Side-chain changes in a minibinder against a PaaI family thioesterase

The target was a PaaI family thioesterase from Nitratireductor sp.

Target sequence: MKNSLEGAAFKIPDTPMRRWLQFDATEQPDVFRMTFDDRHIGNPFIRALHGGVVGSMVEMSAEMLVRSLAQPGQSVELVSSAIDYIRVTKDVDLFARPALVRQGRRLVFAEVWCWQDSEELPVARGNCTIRIF

Starting binder sequence: DRYFKMMLRFYEFDLKFLFGKDPYYKKLSKLQKKVIKLAEETMEKPDKKLIKKIDKLFKKMLKIAKKSKNPFLLKFFLLMKKAFIEYFPEENS

Co-folded model of the target and the binder:
Amino acid sequence: MKNSLEGAAFKIPDTPMRRWLQFDATEQPDVFRMTFDDRHIGNPFIRALHGGVVGSMVEMSAEMLVRSLAQPGQSVELVSSAIDYIRVTKDVDLFARPALVRQGRRLVFAEVWCWQDSEELPVARGNCTIRIF
Amino acid sequence: DRYFKMMLRFYEFDLKFLFGKDPYYKKLSKLQKKVIKLAEETMEKPDKKLIKKIDKLFKKMLKIAKKSKNPFLLKFFLLMKKAFIEYFPEENS
């Protein structure tokens, strides 16, 4: 149950993309939320989220997890990701839960599950490889 | 940075994927690429002249998109305009 996000006051960096995505923490320390806005729509026919929005949720959530593991002065860099788009998304909030898969000396492997209505009905999942140095 | 590039790739992809057979696709695609290039330049060095060029290009793209039989082409560019305006900091002098 515990991960490095649970026991500390973690502050999400205030970046242009964080603000645009409307990416925030939730009351659950390992869950992040994108607050929906029309800016996030990619497919106007069905009002589905832009694929880059979903991708950003996966990668940014994984980055937050890995940054919480890094020591002061260390840098965090996304090396690669693979994202599976499981369900058609809707014009509502998007949630993400990153989890540690494996932590090596220089590489961290994280998994992220994304959902909108229910965590039992995910819309996307991703695997991220992130370097600490 | 990488997030913005990801978004830019999806805008180009979505225009082709959703509207690649539209008679106005080629003209709109060329204009979209100009907007994307100017947006990248404005990120590196905020410049009111570049922002005004982006606005003029969106106005041109919207005018062209209105001509399509597919009303969702206009909606696509309206959504894109909203996303770009809200991503870049407001510059007033």

None of these binders was made or assayed, and every structure and effect on binding is a computed prediction.

(1) The first variant carried F10→K. In the starting design, which served as the parent sequence, F10 projected from binder helix 1 and rested on the target's H50, G51 and G52. The change was expected to hurt binding severely. The variant could not be placed on the target with confidence. Glycines leave the backbone exposed for a flat ring to cover, and a flexible, charged lysine was probably a poor substitute.

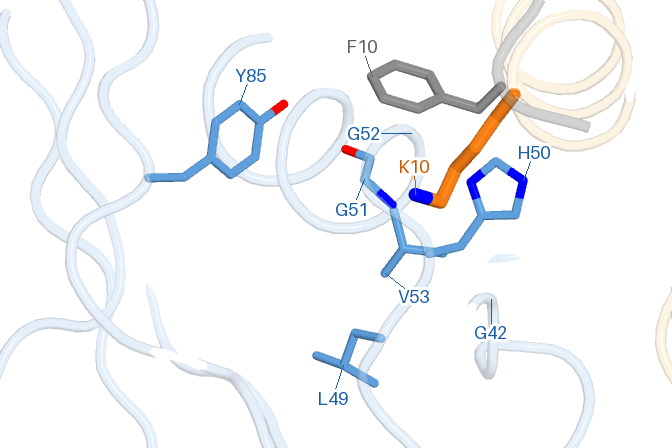
F10→K is overlaid on the parent's pose near target H50, G51, G52 and Y85, with the old side chain in gray, the new one in orange and target residues in blue. Here and below, any dashes link polar atoms that lie close in one sampled model; only those that persist from model to model count as bonds in the text.

(2) The next variant combined M7→Y/F72→I. M7, in binder helix 1, lay against target W20, H50, G52 and V53, while F72, in helix 4, touched target P44 and F45. Together the changes were expected to hurt. Both new residues kept those partners, and Y7 added a hydrogen bond to the backbone of target R39. However, binder R2 lost its salt bridge to target E59, binder L79 left target P44, and binder K75 came near the like-charged target R47. The binder may have shifted unfavorably, though neither change could be blamed individually.

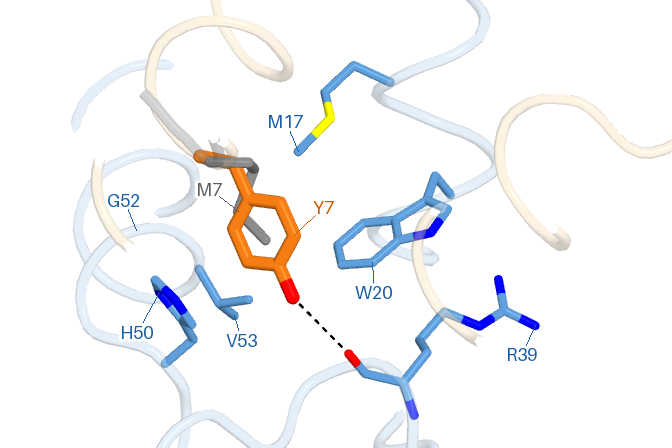
M7→Y is shown with target M17, W20, R39, H50, G52 and V53.

(3) M7→Q altered only the binder methionine that met target W20, H50, G52 and V53. This was expected to hurt badly, and no reliable binding arrangement emerged. Glutamine has roughly the length of methionine but ends in a polar amide. Burying that group against tryptophan and valine would probably cost it hydrogen bonds to water with little in return.

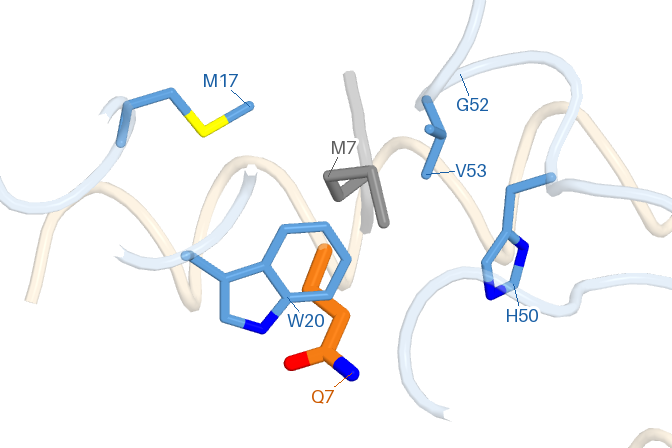
M7→Q appears beside target M17, W20, H50, G52 and V53.

(4) Y11→N replaced a tyrosine in binder helix 1 whose one packing partner was target H50. Despite that modest footprint, the change was expected to hurt greatly. The position of the binder became uncertain. Asparagine is much shorter than tyrosine and has no ring, so it may have been unable to cover the histidine.

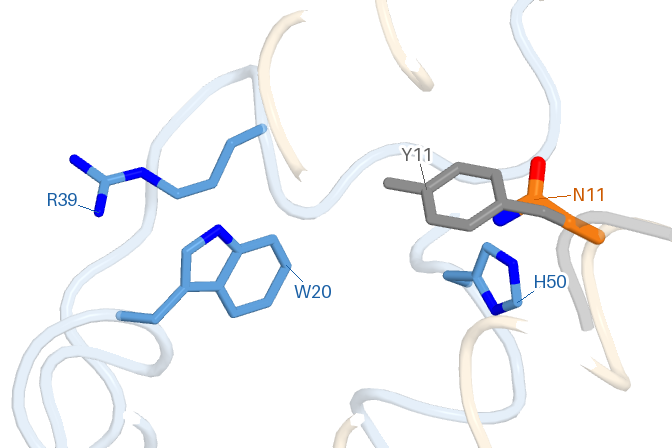
Y11→N is drawn with target W20, R39 and H50.

(5) M6→Y changed a residue in binder helix 1 that lay over G52 and G55 of a target helix. It was expected to make little difference, and the parent sequence was retained. Y6 made no consistent contact with the target. Since giving up the methionine's contacts cost so little, this position probably contributed less than its neighbors M7 and F10.

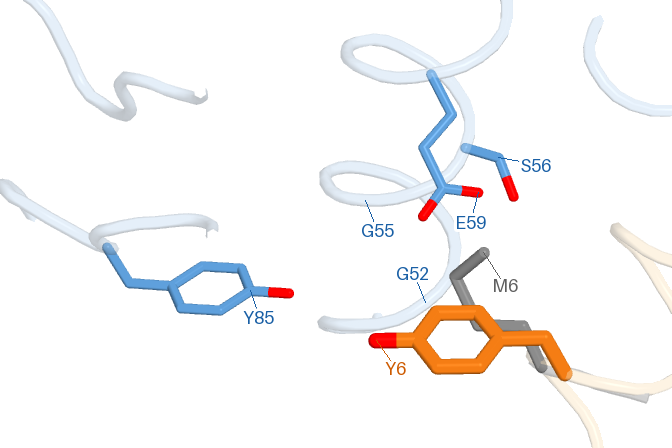
M6→Y is shown near target G52, G55, S56 and E59.

(6) In L79→M, the original leucine reached from binder helix 4 to target D38, I41 and P44. Conservative as the change looked, it was expected to hurt substantially, and it left no trustworthy model of the complex. Both side chains are hydrophobic, which suggested that shape mattered here. The compact, branched leucine may have fitted the target surface better than a longer, more flexible methionine.

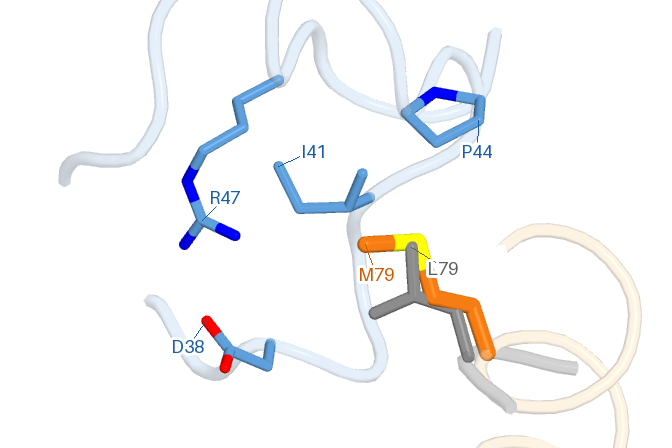
L79→M appears with target D38, I41, P44 and R47.

(7) This variant carried D14→P/K82→V. D14, in binder helix 1, only grazed target G42 and H50, whereas K82, in helix 4, formed a salt bridge with target D37 and leaned on D38. The pair was expected to hurt severely. No dependable placement was found. Proline tends to disrupt a helix and valine cannot form a salt bridge, so either change, or both, could have been responsible.

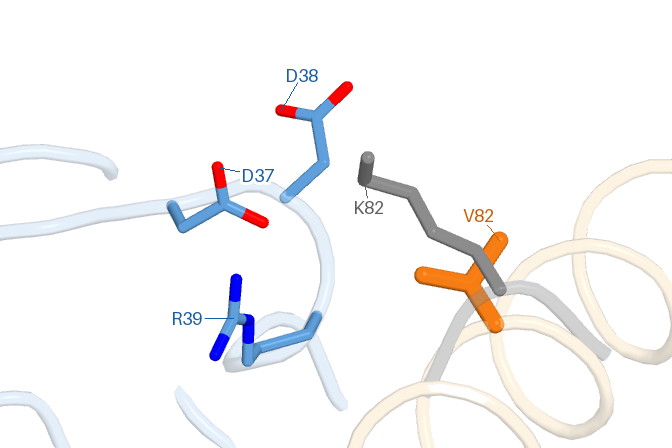
K82→V is shown beside target D37, D38 and R39.

(8) F10→I/F72→L exchanged two binder rings for aliphatic side chains. F10 had covered target H50, G51 and G52, and F72 had met target P44 and F45. The combination was expected to hurt considerably, with the binder's location left unresolved. Hydrophobic character alone evidently did not suffice for the pair. The loss of a broad, flat surface was a plausible cause, although the two sites could not be judged separately.

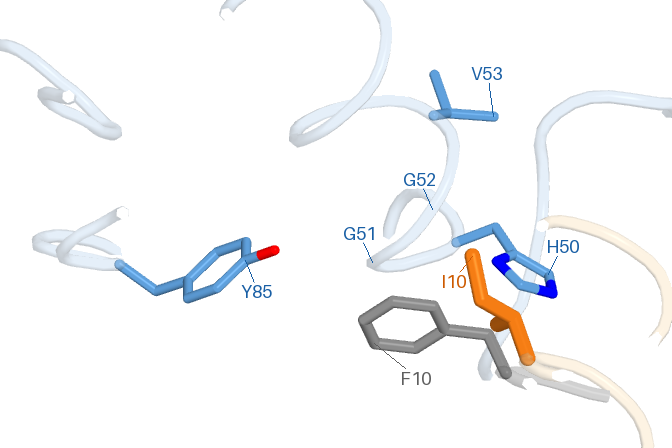
F10→I is overlaid on the parent's pose among target H50, G51, G52, V53 and Y85.

(9) F76→Y added a hydroxyl to a ring in binder helix 4 that sat against P44 in a target loop. The change was expected to help, and this variant became the parent sequence. Y76 stayed on P44, and the neighboring binder residue K75 now touched that proline too. Aromatic rings pack well on proline, and tyrosine preserved this pairing while perhaps settling the helix more closely on the loop. No hydrogen bond to the target appeared that would explain the gain.

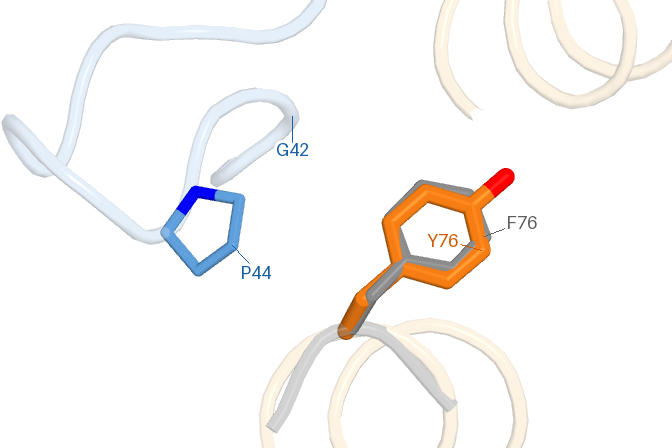
F76→Y is drawn with target G42 and P44.

(10) F10→E was made in the new parent sequence, where binder F10 touched target Y85 as well as H50, G51 and G52. It was expected to hurt, and F10 was kept. Glutamate only brushed H50 and the two glycines. Binder R2 gained a salt bridge to target E63, Y11 a hydrogen bond to target H50, and A83 a contact with target R39, while binder M6 and K82 lost their contacts with target G55 and R39, respectively. The new interactions apparently could not make up for the missing ring.

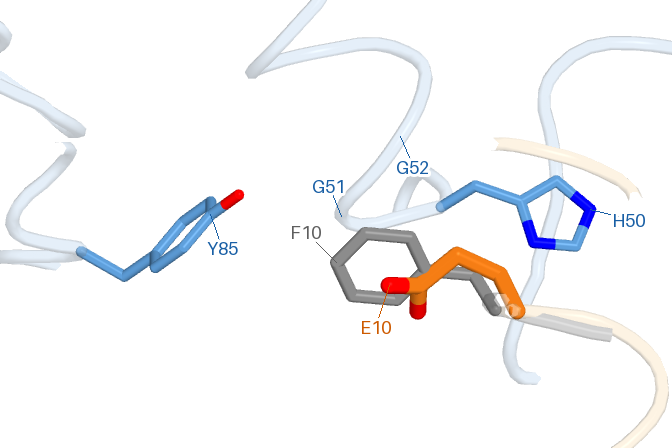
F10→E is shown against target H50, G51, G52 and Y85.

(11) F10→K was then tried in the parent sequence containing Y76, removing the ring that lay on target H50, G51, G52 and Y85. Once again it was expected to hurt severely, and the model gave no convincing placement. Both charges had now fared poorly at this position, pointing to a preference for an uncharged, flat side chain. The contacts did not explain why lysine was the more damaging.

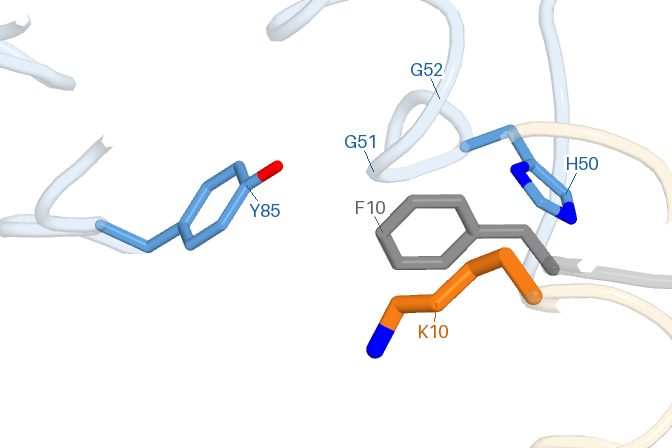
F10→K appears with target H50, G51, G52 and Y85.

(12) F10→L/Y11→F changed adjacent binder residues that shared target H50, with F10 also reaching G51, G52 and Y85. These changes were expected to hurt a great deal. The complex could not be modelled reliably. Losing the ring at position 10 would fit the earlier results, but the tyrosine hydroxyl at position 11 was removed at the same time and might also have mattered.

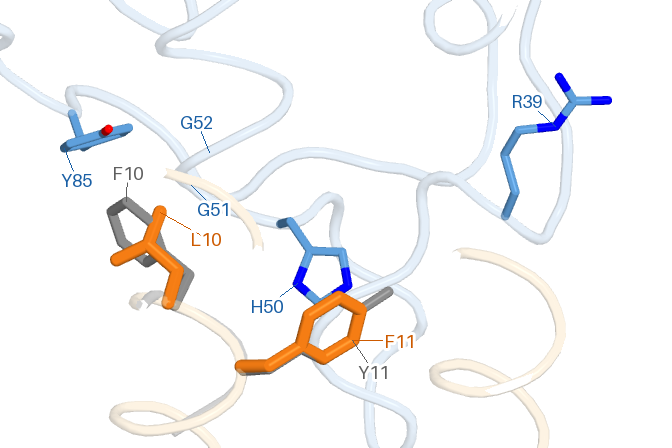
F10→L/Y11→F is shown with target R39, H50, G51, G52 and Y85.

(13) Y76→Q replaced the binder tyrosine that rested on target P44. The change was expected to hurt markedly, and no well-supported arrangement remained. Glutamine offers a polar tip, as tyrosine does, but lacks an aromatic face. Because phenylalanine and tyrosine had both packed on the proline, the ring was probably the important feature.

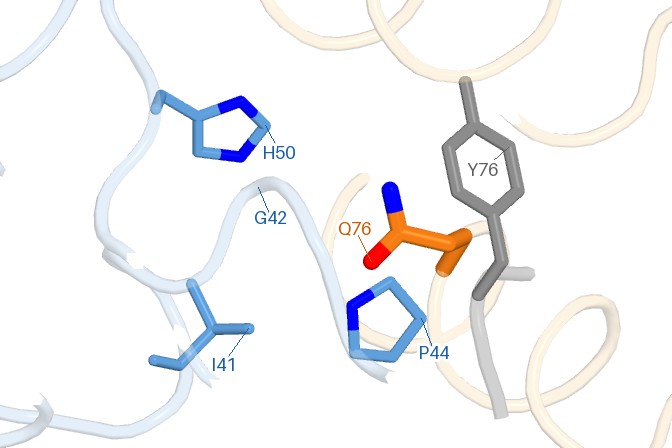
Y76→Q is drawn near target I41, G42, P44 and H50.

(14) M7→I returned to the binder methionine lying against target W20, H50, G52 and V53. This change was expected to help, and it joined Y76 in the parent sequence. I7 kept all four partners, added target M17 and made a backbone hydrogen bond with H50. Isoleucine is nonpolar, unlike glutamine, and is shorter and less flexible than methionine. It may therefore have filled the site more snugly and allowed the helix to sit closer.

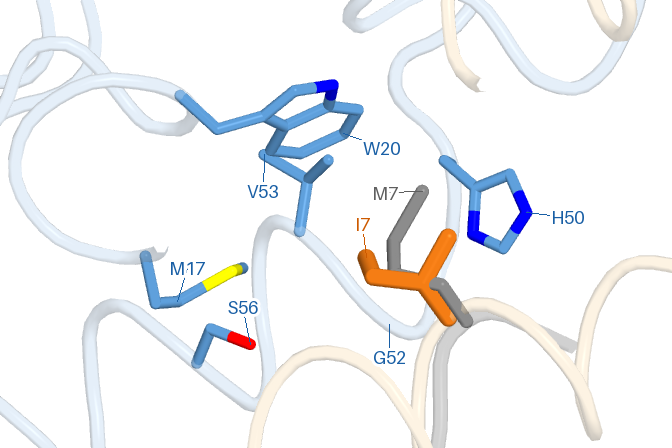
M7→I appears among target M17, W20, H50, G52, V53 and S56.

(15) In Y3→Q/F72→Y, the original Y3 of binder helix 1 touched target M17, S56, E59 and M60 and hydrogen bonded to E63, while binder F72 lay on target P44 and F45. Jointly the changes were expected to help, and both entered the parent sequence. Q3 kept M17 and S56 and hydrogen bonded to E59, and Y72 retained both partners. Binder M6, I7 and K75 lost contact with target E59, M17 and P44, respectively. An amide may have suited the acidic patch, or a hydroxyl the edge of the loop, but neither change was tested alone.

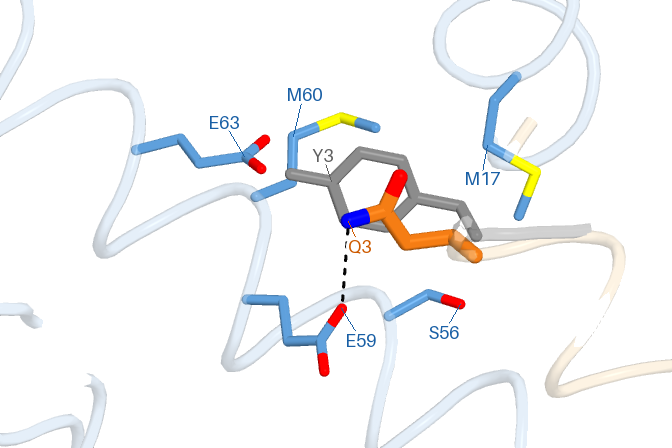
Y3→Q is shown with target M17, S56, E59, M60 and E63.

(16) L18→R altered a leucine in binder helix 1 that packed against N43 and F45 in the target loop. It was expected to hurt strongly and was not carried forward. R18 still touched N43 but no longer F45, and binder M6 and L79 lost contact with target G52 and D38, respectively. A charged side chain probably suited the phenylalanine's nonpolar surface less well, and the disturbance seemed to spread along both binding helices.

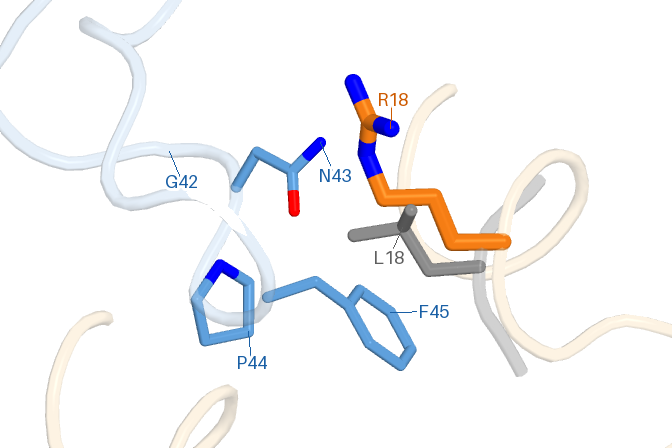
L18→R is drawn beside target G42, N43, P44 and F45.

The best design overall was that of variant 15, which carried Y3→Q/M7→I/F72→Y/F76→Y. It was predicted to bind far better than the starting design, and its interface was modelled with confidence.

Final binder sequence: DRQFKMILRFYEFDLKFLFGKDPYYKKLSKLQKKVIKLAEETMEKPDKKLIKKIDKLFKKMLKIAKKSKNPYLLKYFLLMKKAFIEYFPEENS

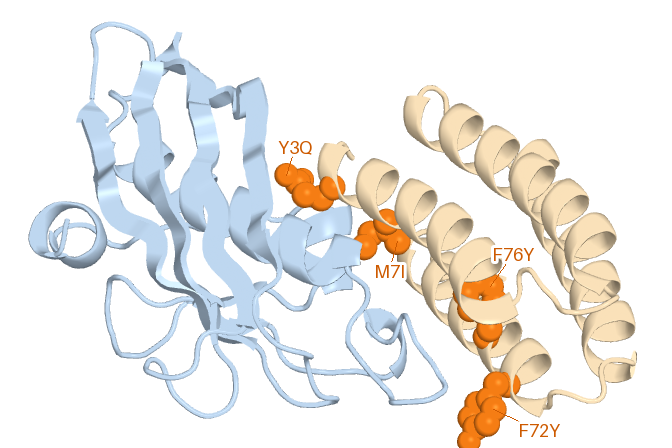
The final complex is shown with the target in pale blue, the binder in pale orange and the side chains that differ from the start as orange spheres.

Against this target, the predictions favored close, largely nonpolar packing from binder helices 1 and 4. Around target W20 and H50 through V53, they favored isoleucine at binder position 7, phenylalanine at 10 and tyrosine at 11. Along the target loop from I41 to F45, they favored leucines at binder positions 18 and 79 and a ring at 76, preferably tyrosine. Position 6 tolerated the one change tried there.

Polar contacts flanked this core in the final model. Binder R2 and Q3 engaged target E59, and binder K82 and E86 paired with target D37 and R39. Glutamine at 3 and tyrosine at 72 were supported only as a pair. Binder F4 and Y87 also lay on target M17 and W20, although neither was varied.

The predictions argued against charge at binder positions 10 and 18, against amide side chains at 7, 11 and 76, and against methionine at 79. Above all, they favored keeping the rings that covered target H50, the adjoining glycines and P44.